# Recognition of a methionine sulfoxide reductase by a minibinder

The target is peptide-methionine (R)-S-oxide reductase from Actinomycetes, an enzyme that repairs oxidized methionine.

Target sequence: MTDFNLIADAEWRKRLSPEEYHVLRQGGTEPPGIGKYTNTTTEGVYSCRACGTELFRSTEKFESHCGWPSFFSPADSGKVIERQDTSLGMVRTEVLCANCGSHLGHVFAGEGYDTPTDLRYCINSICLDLDERPLE

Starting binder, 92 residues: MKRYELKVRPKDGEIIIRLEIEKGKMPKVELYDPEGLLSDLDVQEFKNAFHMLVANKLYKSDDDLDEKMKVNVKEFALEPGEEAEYEFREIQ

The two are predicted to dock like this:
Amino acid sequence: MTDFNLIADAEWRKRLSPEEYHVLRQGGTEPPGIGKYTNTTTEGVYSCRACGTELFRSTEKFESHCGWPSFFSPADSGKVIERQDTSLGMVRTEVLCANCGSHLGHVFAGEGYDTPTDLRYCINSICLDLDERPLE
Amino acid sequence: MKRYELKVRPKDGEIIIRLEIEKGKMPKVELYDPEGLLSDLDVQEFKNAFHMLVANKLYKSDDDLDEKMKVNVKEFALEPGEEAEYEFREIQ
């Protein structure tokens, strides 16, 4: 089993395109509305682009109209890490892949969505790979 | 279409954010950093991050936008633990 926490930064730069590296390893944010999964309704499983672990499922994806793929819950609470992010003059809750530590996006709470959790895991499309398949 | 200007006055400077909002369309966010507070940061990264932060309030609300922006901006700070000063108004 690969310990992604031991992978050196130079190796991440080889594994990822410059655009992927900027978001996954440097905490960047894609422009709104242009991500490949923003408006996707396809059934399937969303995995971490960096390490391949399952993060989200289409069953938790919802239309937030915010410009990024939005999920009201990860596939399993242990799949993501949440921590305070005070960068860029904002106080937010950053969402990281628990397996490899890659930046995924941010989570927002209490916004009034009619979903089971009223959470918006707002995830950069470039951080995800969708495996299209029927879910049980 | 309505236009708004948000001035965020962190300690020793300000950032100016202009919003163009039209029902049924994604808002346009413009950022002006005349004092170079973001000189080590990608201006586009700030615009994207700010959009992500406020997008729900801009899209969902049928209420007075000024009131919703007041709530959202109180959490906007350039330094940890700093409470941001701000000015939010409709513009031409």

The site is mostly loops, including Gly28 to Gly33, His65 to Trp68 and Leu88 to Val91. His22 lies on a helix, and Arg92, Phe108 and Arg120 on strands. The binder approaches mainly with its first helix.

All structures and binding changes here are computed predictions, not observations. Each mutant is compared with the parent sequence, the best binder design up to that point.

## His51→Asn and Phe76→Arg

These swaps sharply lower predicted affinity, leaving no reliable model of the complex. In the parent, His51 rests against the target's Pro32 and Trp68, and Phe76 against its Gly89 and Met90. Replacing rings with polar groups plausibly suits neither patch.

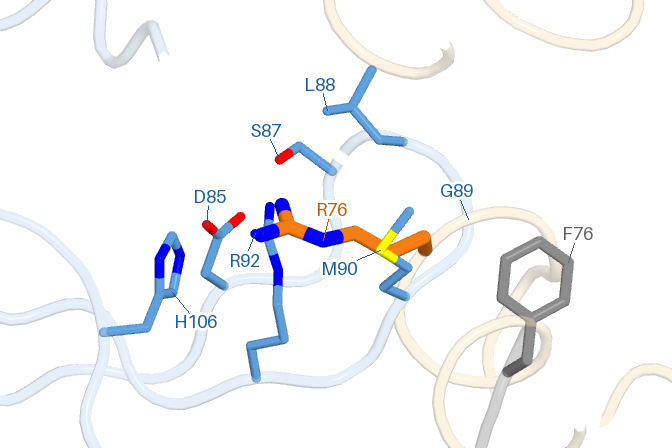
Phe76→Arg laid onto the parent's pose near target Leu88, Gly89 and Met90, with the old side chain gray, the new one orange and target residues blue. Throughout, dashed lines are the polar contacts of just the one model drawn; some don't hold up in repeat predictions, and the text doesn't count them.

## Phe46→His and Asn56→Asp

This mutant is likely a poorer binder than the parent. Phe46 covers the target's Leu88 and Met90, whereas histidine only grazes Leu88. Asp56 gives up asparagine's hydrogen bond to target Tyr113 and sits near target Glu111, where like charges may repel. Binder Tyr59 and Glu75 also lose hydrogen bonds.

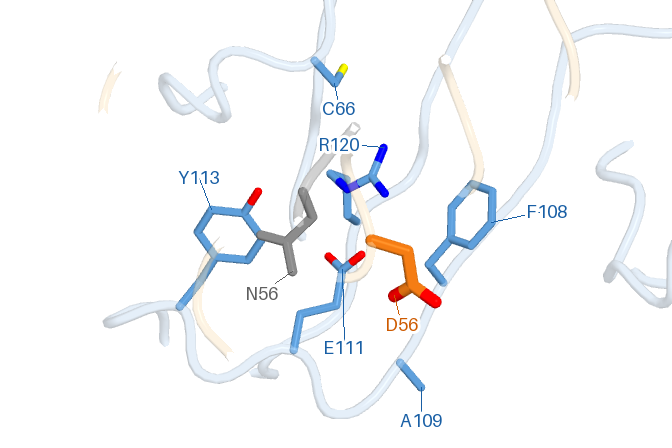
Asn56→Asp near target Glu111, Tyr113 and Arg120.

## Ala49→Arg and Tyr59→Met

Grafting these swaps onto the parent greatly loosens its modelled grip, and its placement becomes uncertain. Ala49 lies against target Met90, where arginine may be too large. Methionine lacks the hydroxyl with which Tyr59 can hydrogen-bond to target His65.

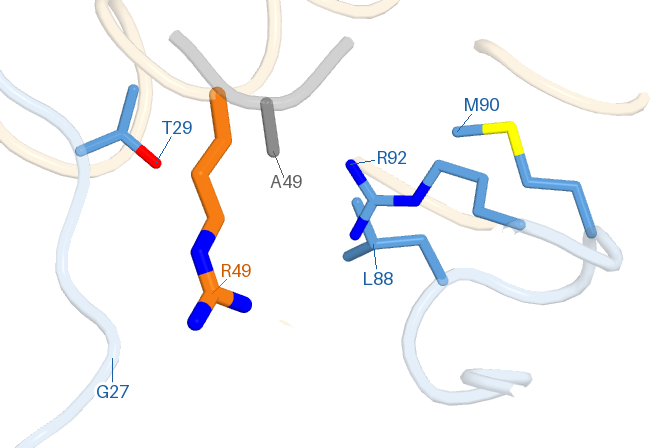
Ala49→Arg near target Leu88, Met90 and Arg92.

## Glu45→Gln, Asn48→Tyr and Asn56→Gln

Compared with the parent, this mutant shows a large loss of predicted affinity, with no dependable bound structure. All three original residues hydrogen-bond to the target: Glu45 to His22 and the Thr29 backbone, Asn48 to that same backbone, and Asn56 to Tyr113. Altered charge, bulk or reach could upset this arrangement.

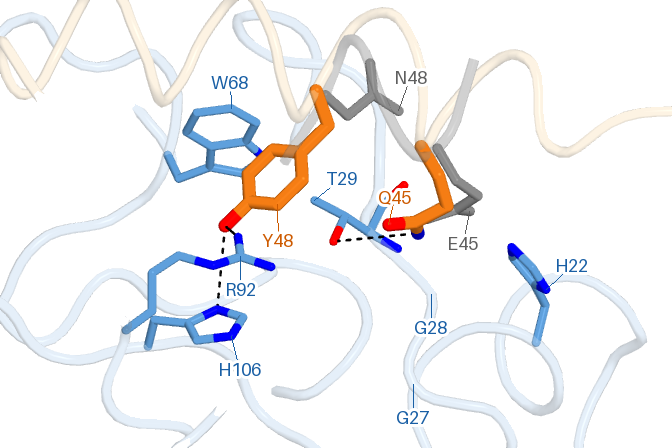
Asn48→Tyr and Glu45→Gln near target His22, Gly28 and Thr29.

## Tyr32→Trp, Glu45→Arg and Asp66→His

Where these swaps are made, computed affinity climbs, and the mutant becomes the parent. Arg45 keeps a hydrogen bond to target His22 but not to Thr29, while binder positions 32 and 66 make no lasting contact before or after.

The binder also shifts. Its Gln44 reaches target Pro31, His51 bonds to the Cys66 backbone and Asn56 meets Phe108, while its Phe46 and Ala49 leave Met90. The new seating may explain the gain, but no single swap can be credited.

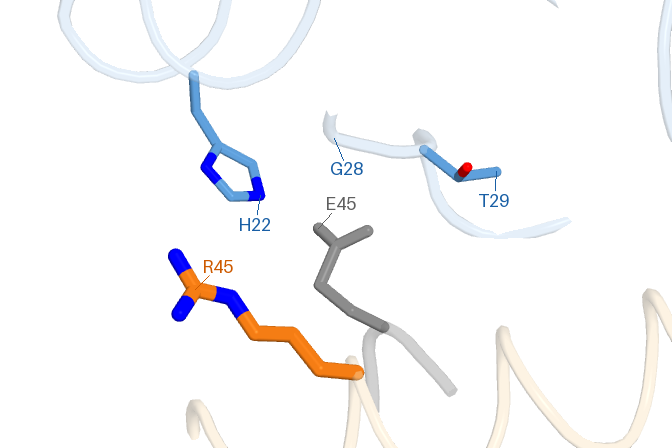
Glu45→Arg near target His22, Gly28 and Thr29.

## Leu53→His and Leu58→Phe

This pair steeply lowers predicted affinity, and the binder finds no settled position. Both leucines touch target Met90, and Leu58 also meets Arg92 and Phe108. Histidine may be too polar for this largely greasy patch, or phenylalanine the wrong shape.

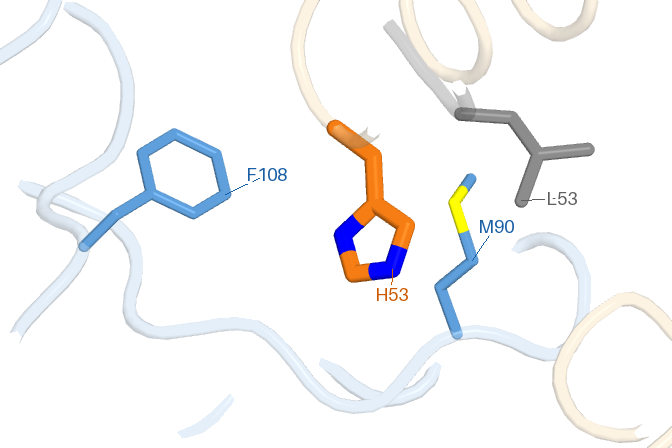
Leu53→His near target Met90 and Phe108.

## Ala55→Glu and Lys68→Leu

The mutant is likely a far poorer binder, and its complex cannot be modelled with confidence. Lys68 only brushes target Gly89, but Ala55 sits against target Cys66, where a longer, charged side chain may lack room.

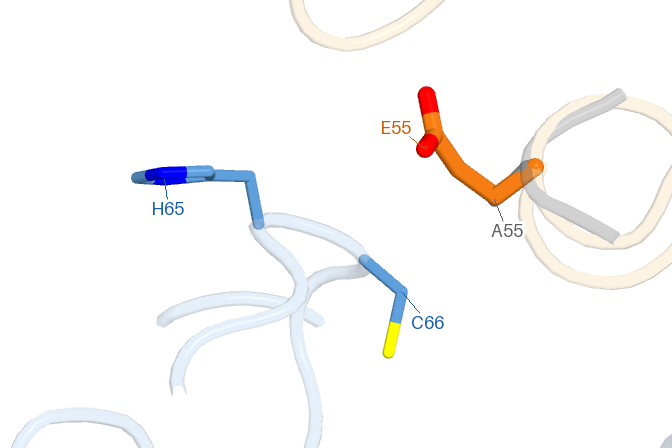
Ala55→Glu near target His65 and Cys66.

## Met52→Val and Leu53→Phe

Grafting in this pair greatly weakens the predicted grip, and no trustworthy binding mode emerges. Met52 reaches the target's Trp68 and Arg92, and Leu53 its Met90. Both replacements are hydrophobic, so shape may be the issue: valine is short and branched, phenylalanine broad and rigid.

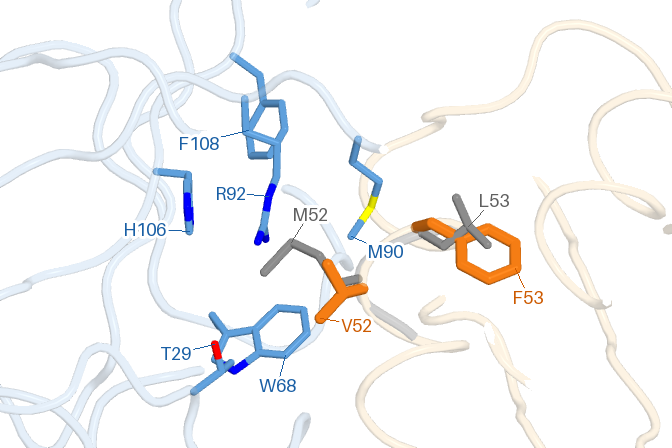
Met52→Val and Leu53→Phe near target Trp68, Met90, Arg92 and Phe108.

## Met26→Gly, Leu58→Ala and Asn72→Leu

Against the parent, this mutant shows a large loss of computed affinity and cannot be placed reliably. It removes the side chain that Met26 lays on target Gly33 and Gly67, and trims Leu58 back from target Met90, Arg92 and Phe108. Leucine also cannot replace Asn72's side-chain hydrogen bonding at the target's Leu88 backbone.

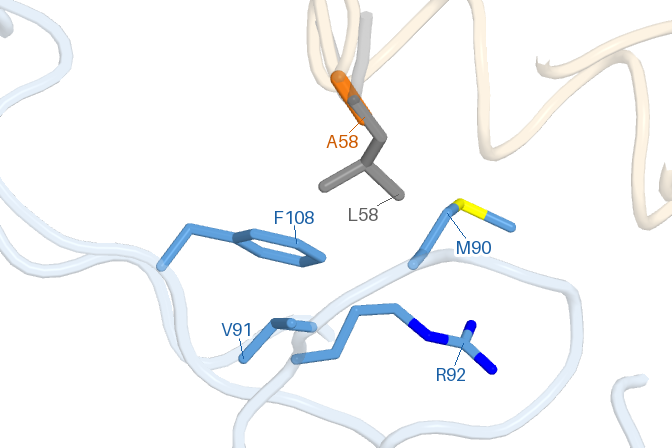
Leu58→Ala near target Met90, Arg92 and Phe108.

## Asn56→Ser and Glu75→Leu

With these swaps, predicted affinity rises, and both are carried forward. Ser56 keeps asparagine's contact with target Phe108 and its hydrogen bond to Arg120. Leu75, like glutamate, touches target Leu88, but is plausibly a better partner for that nonpolar side chain. Elsewhere, binder Met52 gains contact with Phe108, while Arg45 loses its bond to His22.

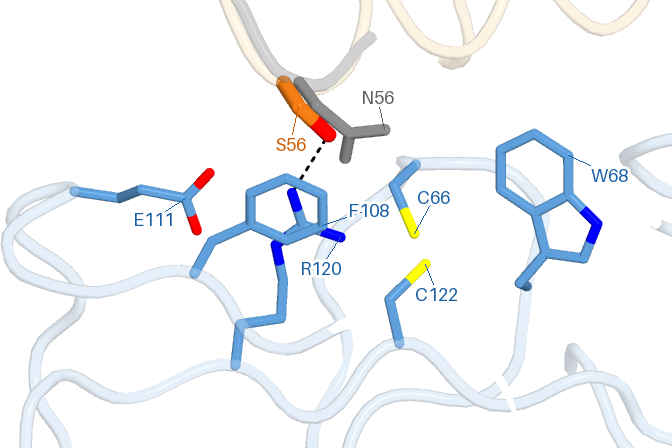
Asn56→Ser near target Phe108, Glu111 and Arg120.

## Arg45→Glu and Asn72→Ile

These changes raise predicted affinity, giving a new parent. Arg45 no longer holds the target steadily, and the restored glutamate bonds to both His22 and the Thr29 backbone. Ile72 only skims target Leu88, forfeiting asparagine's hydrogen bond. The regained bonds are the likelier source of the gain, though neither swap is tested alone.

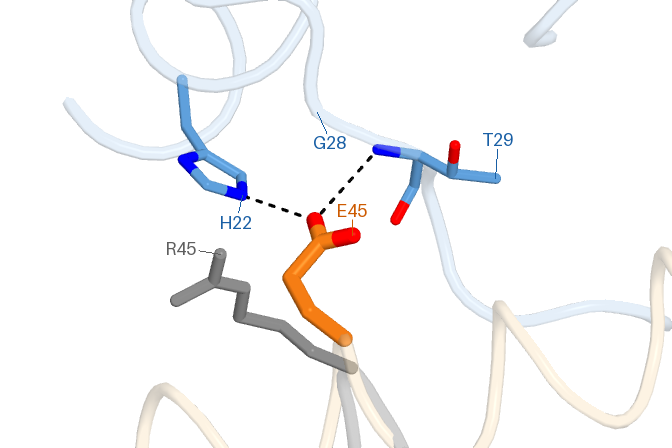
Arg45→Glu near target His22, Gly28 and Thr29.

## Glu20→Gln and Val43→Ala

This mutant is likely on par with the parent, which is retained. Neither position has a persistent target contact before or after, although binder Leu41 now touches target His22.

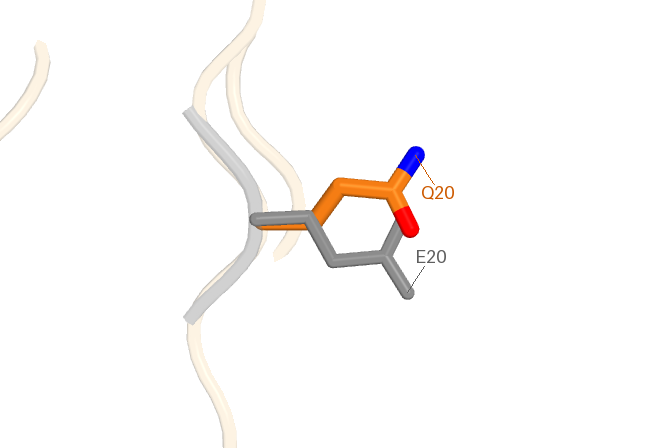
Glu20→Gln, with no target residue near enough to be drawn.

## Met26→Ala and Asn48→Ala

Introducing these alanines greatly loosens the modelled grip. Ala26 preserves a backbone hydrogen bond to target His65 but loses methionine's contacts with Pro32, Gly33 and Gly67. Ala48 still touches target Thr29 but no longer bonds to its backbone. Either side chain, or both, appears to matter.

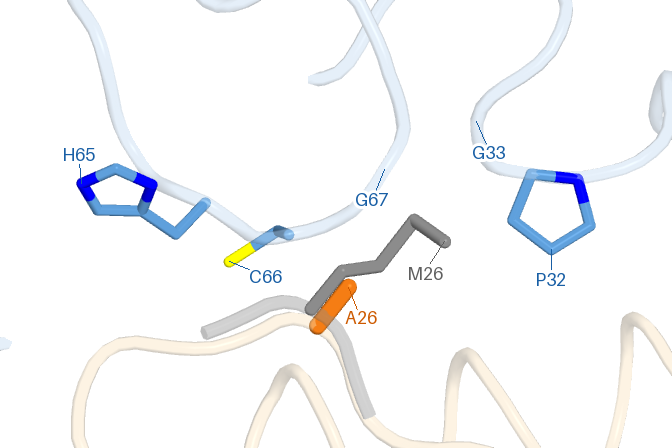
Met26→Ala near target Pro32, Gly33, His65 and Gly67.

## Gln44→His and Lys68→His

Relative to the parent, this mutant shows a loss of predicted affinity. Gln44 leans on target Pro31, whereas His44 finds no regular partner. His68 turns lysine's glancing contact with target Gly89 into a hydrogen bond to its backbone, which apparently does not compensate.

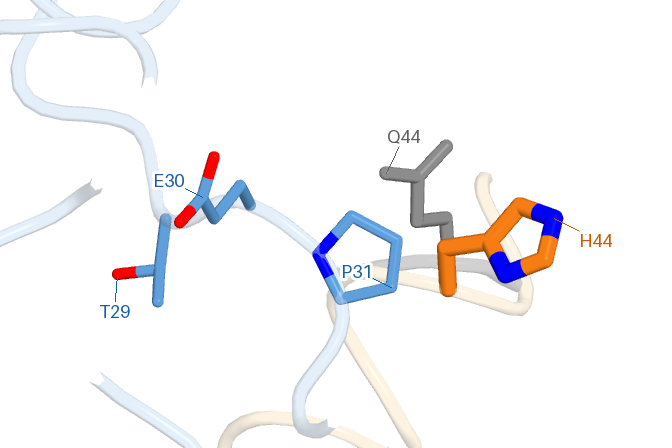
Gln44→His near target Thr29, Glu30 and Pro31.

## Met52→Asn, Ala55→Ser and Leu58→Phe

Where these swaps are made, computed affinity falls steeply and the bound arrangement becomes doubtful. Asparagine is probably a poor substitute for Met52 against the target's Trp68 and Phe108 rings. Serine adds a hydroxyl beside target Cys66, and phenylalanine adds bulk where Leu58 meets target Met90.

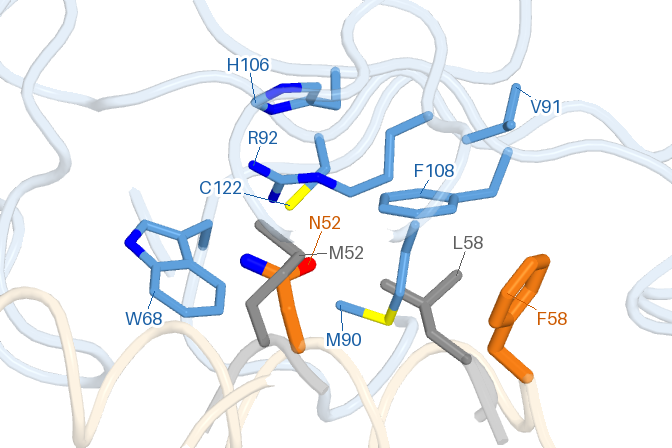
Leu58→Phe and Met52→Asn near target Trp68, Met90, Arg92 and Phe108.

## Glu45→Arg and Leu58→Phe

This pair markedly lowers predicted affinity. Arg45 only grazes target His22, losing glutamate's hydrogen bonds there and at Thr29. Phe58 keeps target Met90 and Phe108 but trades Arg92 for Val91. Binder Met26 and Ser56 also lose their bonds to His65 and Arg120, suggesting a disturbance across the interface.

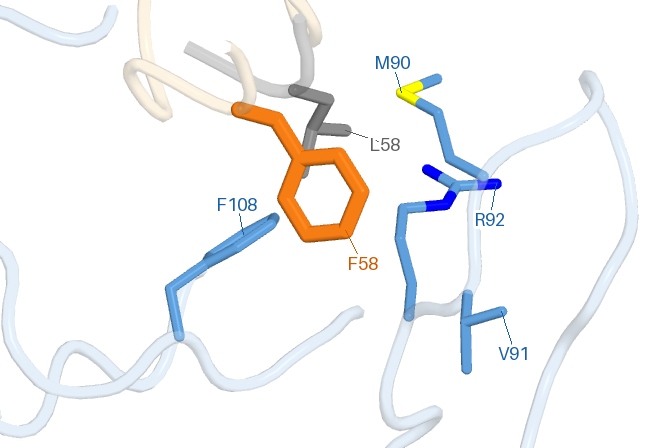
Leu58→Phe near target Met90, Val91, Arg92 and Phe108.

## What the target asks of a binder

The best design is the parent formed by Arg45→Glu and Asn72→Ile. It differs from the start by Tyr32→Trp, Asn56→Ser, Asp66→His, Asn72→Ile and Glu75→Leu, and is predicted to bind far better, with a confidently modelled interface.

Final binder: MKRYELKVRPKDGEIIIRLEIEKGKMPKVELWDPEGLLSDLDVQEFKNAFHMLVASKLYKSDDDLHEKMKVIVKLFALEPGEEAEYEFREIQ

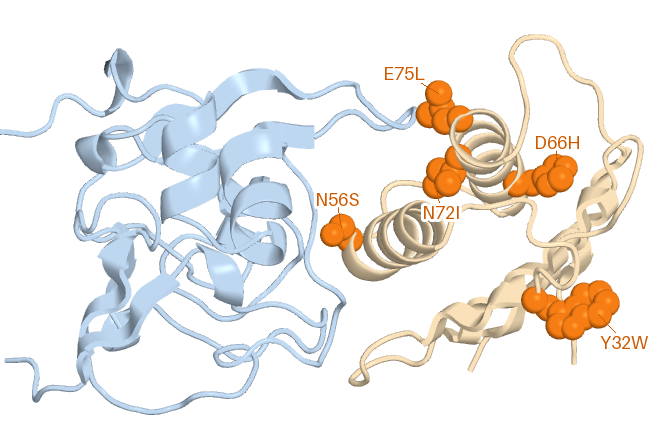
The final complex, with the target pale blue, the binder pale orange and side chains that differ from the start as orange spheres.

Because swaps come in groups, each position's preference is an inference. The predictions favor fitted nonpolar side chains on the binder: Met52 against the target's Trp68 and Phe108, Leu53 and Leu58 against Met90, and Leu75 and Phe76 against Leu88. They also favor a long Met26 over the target's Pro32, Gly33 and Gly67, and a small Ala55 beside Cys66.

The favored polar partners are the binder's Glu45 for target His22 and Thr29, Asn48 for the Thr29 backbone, His51 for the Cys66 backbone and Ser56 for Arg120, with Gln44 resting on Pro31. Arginine at 45 features in one predicted gain but holds the target poorly in later designs.

The predictions argue against shortening binder residues 26 or 52, placing charge at 55 or 76, setting an acid at 56 near target Glu111, and replacing Leu53 or Leu58 with a ring. Every mutant carrying Phe58 is predicted to bind far worse than its parent.